# Antibody substitutions at an interface with 8-oxo-dGTP diphosphatase

The target is 8-oxo-dGTP diphosphatase from Alphaproteobacteria.

Target sequence: MIPTPAVGVVCLKGDEVLLIRRGAPPRVGEWSLPGGRLEPGERLAAAALRELREETGVEADLIGLIDVVDGLFPEAGRHYVLIDYAARWTSGVVVAGDDAADAGFFLLETALTMVDWEETRRIIRMARRMADADVMLTEPDSVA

Starting Fv, with heavy (HC) and light (LC) chains each numbered sequentially: VH: QVQLQESGPGLVKPSETLSLTCTVSGFSIRYYQLHWVRQAPGKGLEWLGVIIDVRYTIYNTPFTSRLTISVDTSKNQFSLKLSSVTAADTAVYYCARSEQGYIGHWGQGTLVTVSS VL: EIVLTQSPDFQSVTPKEKVTITCRASQSVGLLLHWYQQKPDQSPKLLIKHANELESGIPSRFSGSGSGTDFTLTINSLEAEDAATYYCQQSFSIPHTFGQGTKLEIK

Co-folded model of the target and the binder:
Amino acid sequence: MIPTPAVGVVCLKGDEVLLIRRGAPPRVGEWSLPGGRLEPGERLAAAALRELREETGVEADLIGLIDVVDGLFPEAGRHYVLIDYAARWTSGVVVAGDDAADAGFFLLETALTMVDWEETRRIIRMARRMADADVMLTEPDSVA
Amino acid sequence: QVQLQESGPGLVKPSETLSLTCTVSGFSIRYYQLHWVRQAPGKGLEWLGVIIDVRYTIYNTPFTSRLTISVDTSKNQFSLKLSSVTAADTAVYYCARSEQGYIGHWGQGTLVTVSS
Amino acid sequence: EIVLTQSPDFQSVTPKEKVTITCRASQSVGLLLHWYQQKPDQSPKLLIKHANELESGIPSRFSGSGSGTDFTLTINSLEAEDAATYYCQQSFSIPHTFGQGTKLEIK
């Protein structure tokens, strides 16, 4: 068992958060963030956007890195290094990809009730705060 | 084993505050989603609200001005306070824990009667 | 608020029959629909999660189906112990809501 790097994305569209329903083990049927393993030679930001497109059909602009989380799943025999990005939806209608059983945008409060892991909930809340701060910096009447 | 147990007064006077405590065992209350659900006698289930990860609360709309859900992590307990009660608040009150939106763990329920 | 309407409200049933209970949502809830059984003076007990996933420890005679707005709970070969009230619940939207209940009684 080798620690495996994987990316996750909190993709925000207004007050909504993009989630996918897992279509493959482990945890088939559970709702989580879009994401997946880093490919050899692939940069983290590119992996984040690739996984988002593959699993959901959505395009987004990255806001930034939220955090790196220890993904320790001893019952599944898995150890992930989870690198989570915040992103802002730019285009695309959600369509669940081959690796996901379902996908959709959910209001923040609904999304928080749908995910089990408190770290994922923390990451979602952090992404919301990052997106709010980013909007304040880019408002039309803000000029330097 | 996950267990939840409600406690509190079974009788509350109109206009006063209904106060209940849920004591949990088998898990740390800090990292879960914890609900209050009630059921008036002979009626269906009504979702009151949830507290997520100790401090993030969401209340059902009719209750936003009267309901407070809070956590005491040192005692592994969470509480419900419902102010300005009327006879319509007479119900069995359940505390509960959810995963993925469904409620897999329920307390035994406690009847609270609002009566003069 | 998403309203869940169950049908029927009440049904008198014979053991070993197949029983079907429906739940209709006022708008799509995807697969975020769950089923509970409640016996008199007891807490609700989770039966089916996410429309069609049987909860651990629940007999295989129970099954769920549907998505979007139309959902069905099926009891294949009813047993006497299945006399209870059944509720659907959605978790797609806040507030979470329950159907009004379907009471099953044994003839």

All structures and binding changes described here are computational predictions, not experimental observations.

## Loops facing target residues 113 to 121

The first mutant changes HC tyrosine 31 to aspartate. In CDR-H1, the tyrosine lies against target Glu118, and its backbone hydrogen-bonds to target Arg121. Predicted binding is reduced, so the starting design remains the template, the best design so far. Aspartate keeps both contacts but brings a negative charge near Glu118, which probably repels it.

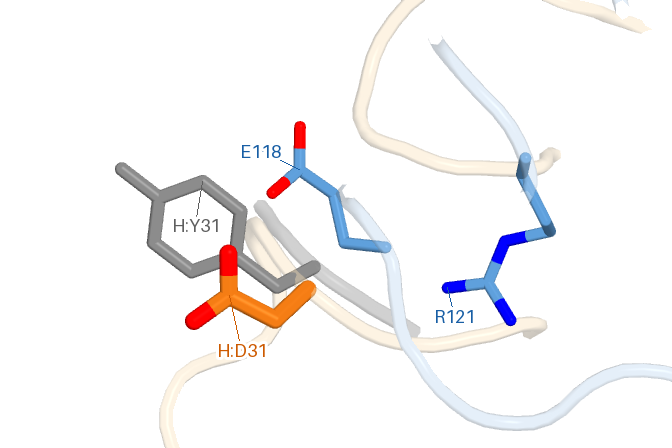
HC tyrosine 31 to aspartate beside target Glu118 and Arg121, with the old side chain gray, the new one orange and target residues blue. Throughout, dashed lines are the polar contacts of just the one model drawn; the description keeps to bonds found in a majority of the models.

Changing HC glutamine 100 to histidine replaces a CDR-H3 residue that contacts target Glu30 and Asp116 and hydrogen-bonds to the target backbone at Trp31 and Met114. The substitution is predicted to weaken binding. Histidine still reaches Glu30 and hydrogen-bonds to Asp116, but the bonds to Trp31 and Met114 disappear, perhaps because the ring cannot mimic the flexible amide.

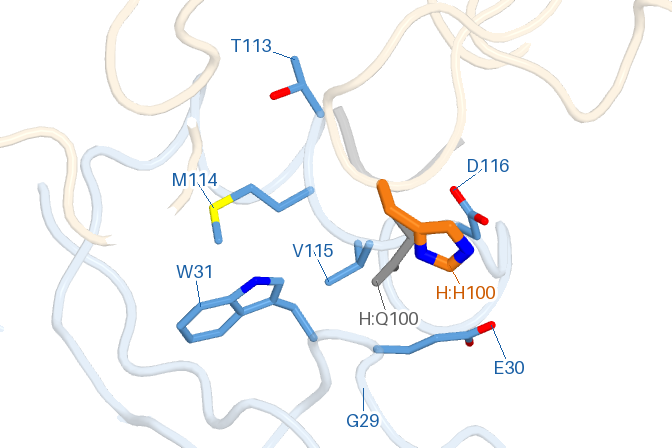
HC glutamine 100 to histidine, with target Glu30, Trp31, Met114 and Asp116.

In CDR-L3, LC histidine 96 to tryptophan enlarges a side chain resting on target Thr113. Predicted affinity increases, and this mutant becomes the template. Tryptophan contacts the same threonine, while HC Gln33 loses its hydrogen bond to the Thr113 backbone. The larger ring may fill the space more completely.

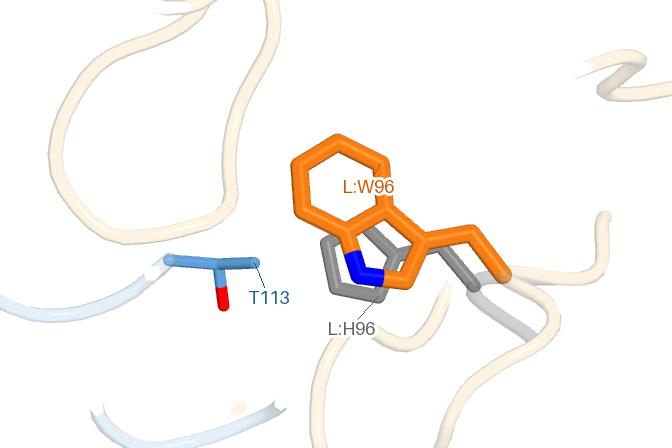
LC histidine 96 to tryptophan, with target Thr113.

The next substitution is HC glutamine 100 to arginine. In the current template, the glutamine touches and hydrogen-bonds to target Glu30 and Asp116. Predicted binding is essentially unchanged, and glutamine stays. Arginine touches both acids and forms a salt bridge with Asp116, which may just offset the lost hydrogen bonds.

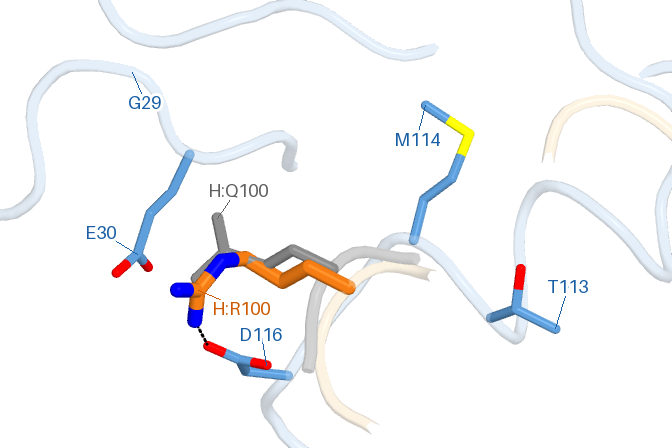
HC glutamine 100 to arginine, with target Glu30 and Asp116.

One mutant combines HC glutamate 99 to lysine, HC glycine 101 to threonine, LC phenylalanine 92 to glycine and LC serine 93 to leucine. Glu99 and Ser93 graze target Asp116 and Thr110, respectively, and Gly101 shares a backbone hydrogen bond with target Thr113. Phe92 lies on target Phe106 and bonds through its backbone to Thr110.

The combination is expected to hurt binding. Lys99 and Thr101 meet target Asp116 and Met114, respectively, and Leu93 remains peripheral. The hydrogen bonds from positions 101 and 92 and the Phe106 contact are lost, as are the contacts of HC Tyr31. These losses may outweigh the gains, though no single substitution can be blamed.

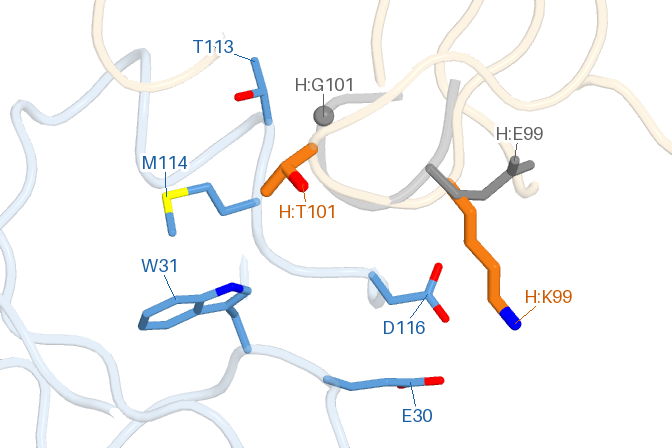
HC glycine 101 to threonine and glutamate 99 to lysine, with target Thr113, Met114 and Asp116.

## CDR-H1, CDR-H2 and the target helices

HC tyrosine 56 to lysine exchanges a CDR-H2 ring that sits against target Leu112. Predicted affinity decreases. Lysine forms a salt bridge with target Glu109 but leaves Leu112, and HC Arg55 now lies near the like-charged target Arg125. The new ion pair apparently does not repay the lost hydrophobic contact and added repulsion.

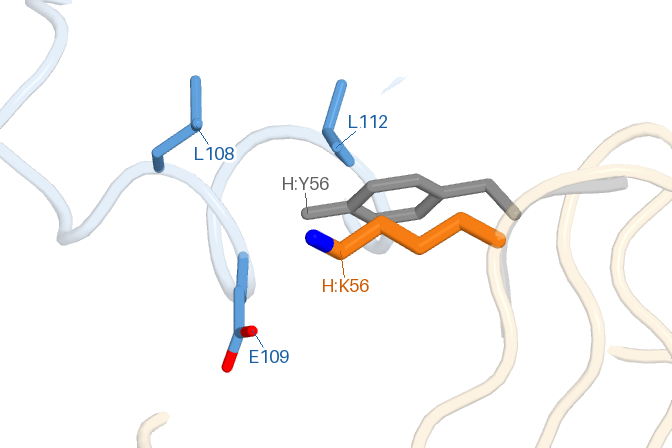
HC tyrosine 56 to lysine, with target Leu108, Glu109 and Leu112.

HC tyrosine 31 to aspartate is next paired with HC aspartate 53 to arginine. Both original residues touch target Glu118, and Asp53 forms salt bridges with target Arg121 and Arg125. Predicted binding is greatly reduced, and the complex cannot be modelled reliably. Since the Tyr31 substitution alone costs less, placing arginine beside two target arginines probably adds to the damage.

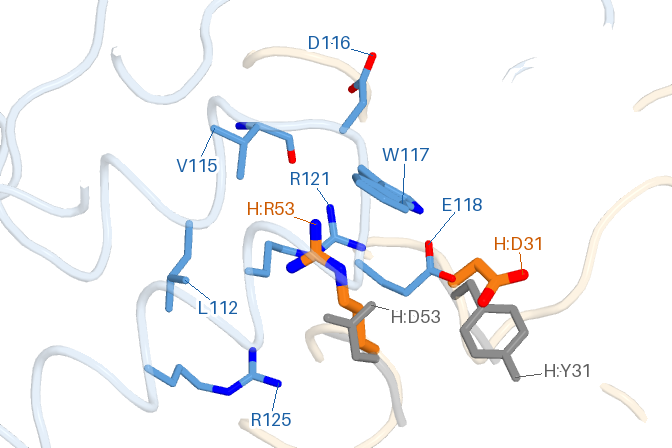
HC aspartate 53 to arginine and tyrosine 31 to aspartate, overlaid on the template's pose near target Glu118, Arg121 and Arg125.

Another pair is HC glutamine 33 to valine and LC serine 93 to asparagine. Gln33 hydrogen-bonds to the target Leu112 backbone and contacts target Thr113 and Arg121, while Ser93 skims target Thr110. Predicted binding is improved, and both substitutions enter the template. Val33 keeps only the Arg121 contact, HC Ile52 loses its own contact there, and Asn93 merely brushes target Leu107 and Thr110. These contacts do not explain the gain.

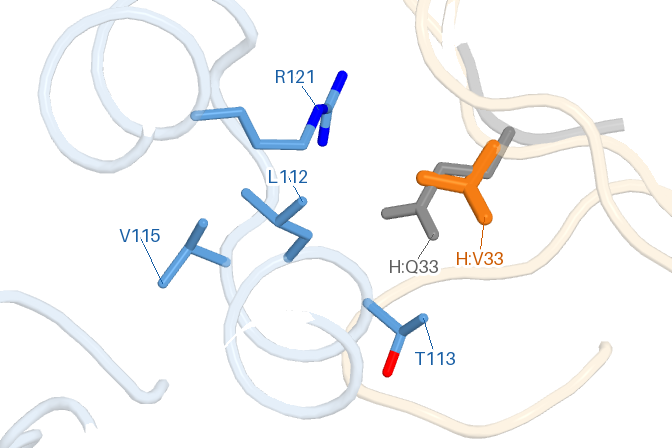
HC glutamine 33 to valine, with target Leu112, Thr113 and Arg121.

## The target strands and the Glu118–Arg125 patch

HC tyrosine 31 to aspartate now accompanies LC leucine 31 to phenylalanine. The tyrosine still meets target Glu118 and Arg121, and the CDR-L1 leucine lightly touches target Arg21 and Asp102. The pair is predicted to weaken binding. LC Phe31 only grazes Asp102, while HC Asp31 again sits near Glu118, making charge repulsion the likely cause.

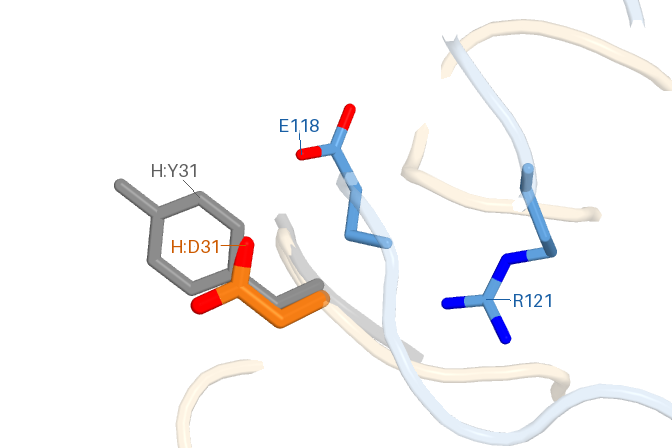
HC tyrosine 31 to aspartate, with target Glu118 and Arg121.

LC glutamate 53 to serine is combined with LC phenylalanine 92 to glutamate. Glu53, in CDR-L2, forms a salt bridge with target Arg21, and Phe92 contacts target Phe106 and Thr110. Predicted affinity decreases sharply, with no dependable binding geometry. Removing the salt bridge and placing a charge beside Phe106 could each contribute.

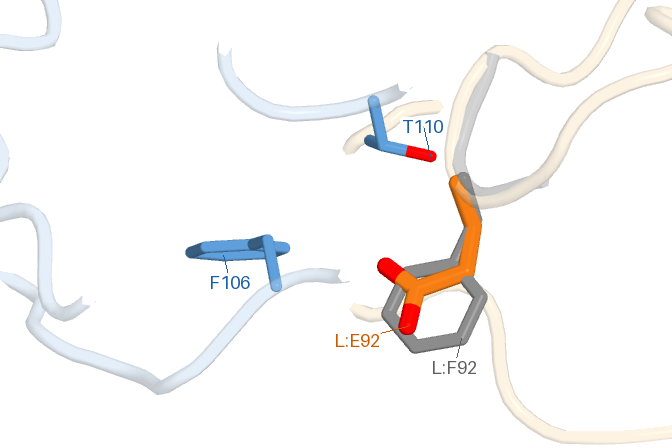
LC phenylalanine 92 to glutamate, overlaid on the template's pose near target Phe106 and Thr110.

A further mutant carries HC tyrosine 31 to asparagine, HC aspartate 53 to glutamate, LC glycine 30 to isoleucine and LC leucine 31 to phenylalanine. The original HC residues engage target Glu118, Arg121 and Arg125. Gly30 has no stable contact, and Leu31 just reaches target Arg21 and Asp102.

This set is expected to hurt binding severely. Yet Asn31 keeps the tyrosine's contacts, Glu53 keeps both salt bridges, Ile30 gains target Phe106, and Phe31 meets target Arg21, Trp31 and Asp102. The contacts leave the loss unexplained.

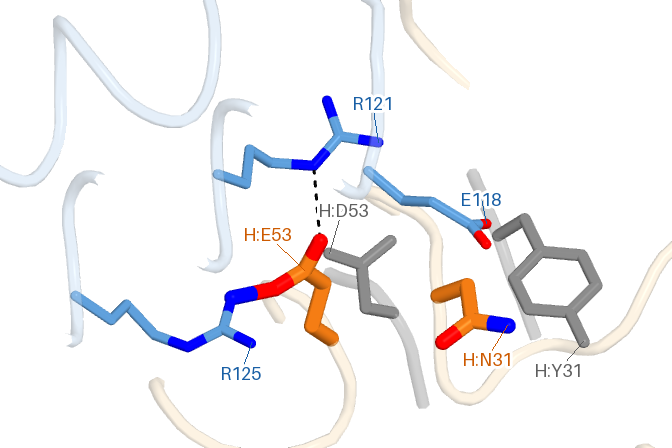
HC aspartate 53 to glutamate and tyrosine 31 to asparagine, with target Glu118, Arg121 and Arg125.

HC tyrosine 31 to phenylalanine and HC aspartate 53 to threonine revisit the residues facing target Glu118, Arg121 and Arg125. Predicted binding is much reduced, and the antibody's placement is uncertain. Threonine cannot form the aspartate's salt bridges, a plausible cause, although the missing tyrosine hydroxyl may also matter.

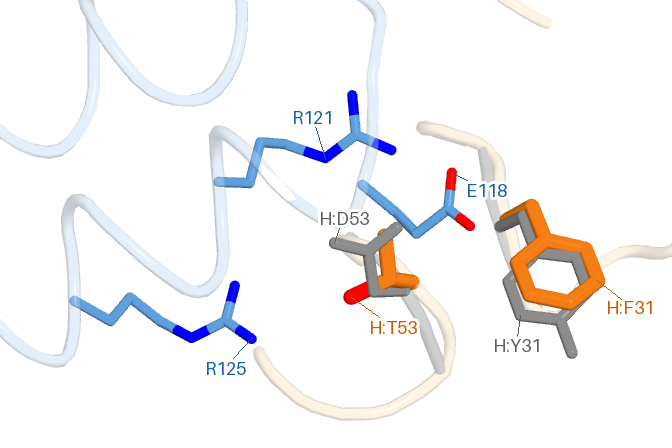
HC aspartate 53 to threonine and tyrosine 31 to phenylalanine, overlaid on the template's pose near target Glu118, Arg121 and Arg125.

## Target Thr113 and the surrounding surface

HC tyrosine 32 to aspartate comes with HC glycine 101 to threonine. Tyr32 makes marginal contact with target Arg121, and Gly101 bonds backbone to backbone with target Thr113. Predicted affinity decreases. Thr101 keeps that bond and adds packing against target Thr113 and Met114, Asp32 remains marginal, and HC Val33 loses Arg121. The loop may accommodate glycine more easily, but that substitution is not tested alone.

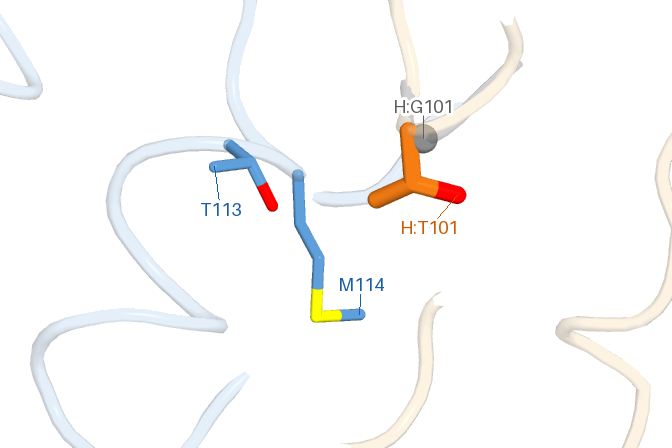
HC glycine 101 to threonine, with target Thr113 and Met114.

HC arginine 55 to aspartate is joined by LC leucine 31 to phenylalanine, LC phenylalanine 92 to asparagine and LC isoleucine 94 to methionine. Arg55 has no persistent partner, and Phe92 contacts target Phe106 and Thr110. Leu31 grazes target Arg21 and Asp102, and Ile94 skims target Glu109, Thr110 and Thr113.

The mutant is predicted to strengthen binding and becomes the template. Asp55 takes over the salt bridge to target Arg125 from HC Asp53, and HC Tyr56 gains a hydrogen bond to Glu109. Phe31 settles against target Trp31 and Phe106, Asn92 retains the backbone bond to Thr110, and Met94 stays peripheral. Better charge matching and relocated aromatic packing may both help, but their shares cannot be separated.

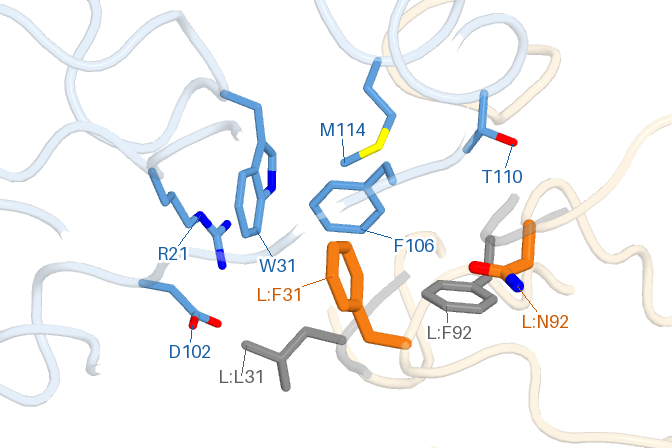
LC leucine 31 to phenylalanine and phenylalanine 92 to asparagine, with target Trp31, Phe106 and Thr110.

## The whole interface

The best design carries HC Val33 and Asp55 with LC Phe31, Asn92, Asn93, Met94 and Trp96. Its modelled interface is confident, and its predicted binding is greatly improved over the start.

Final sequence: VH: QVQLQESGPGLVKPSETLSLTCTVSGFSIRYYVLHWVRQAPGKGLEWLGVIIDVDYTIYNTPFTSRLTISVDTSKNQFSLKLSSVTAADTAVYYCARSEQGYIGHWGQGTLVTVSS VL: EIVLTQSPDFQSVTPKEKVTITCRASQSVGFLLHWYQQKPDQSPKLLIKHANELESGIPSRFSGSGSGTDFTLTINSLEAEDAATYYCQQSNNMPWTFGQGTKLEIK

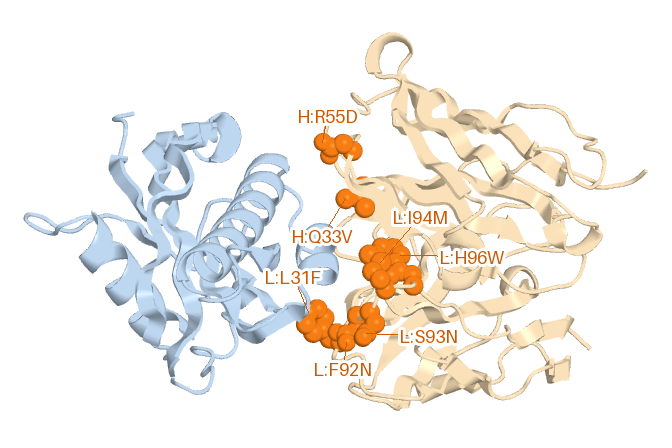
The final complex, with the target pale blue, the antibody pale orange and side chains that differ from the start as orange spheres.

The predictions favor acids opposite the target's arginines: HC Asp53 at Arg121, HC Asp55 at Arg125 and LC Glu53 at Arg21. They also favor aromatic packing, with HC Tyr31 on target Glu118, HC Tyr56 on target Leu112 and LC Trp96 on target Thr113, the only gain traced to one substitution. Every template keeps a ring against target Phe106, from either LC position 92 or 31. In CDR-H3, glutamine or arginine suits position 100 beside target Asp116, and Gly101 supplies a backbone bond to Thr113.

The predictions disfavor aspartate at HC position 31, lysine at HC 56 and histidine at HC 100. Replacing HC Asp53, HC Gly101 or LC Glu53 also looks risky, although that evidence comes only from combined substitutions. An extra contact or salt bridge does not by itself ensure better predicted binding.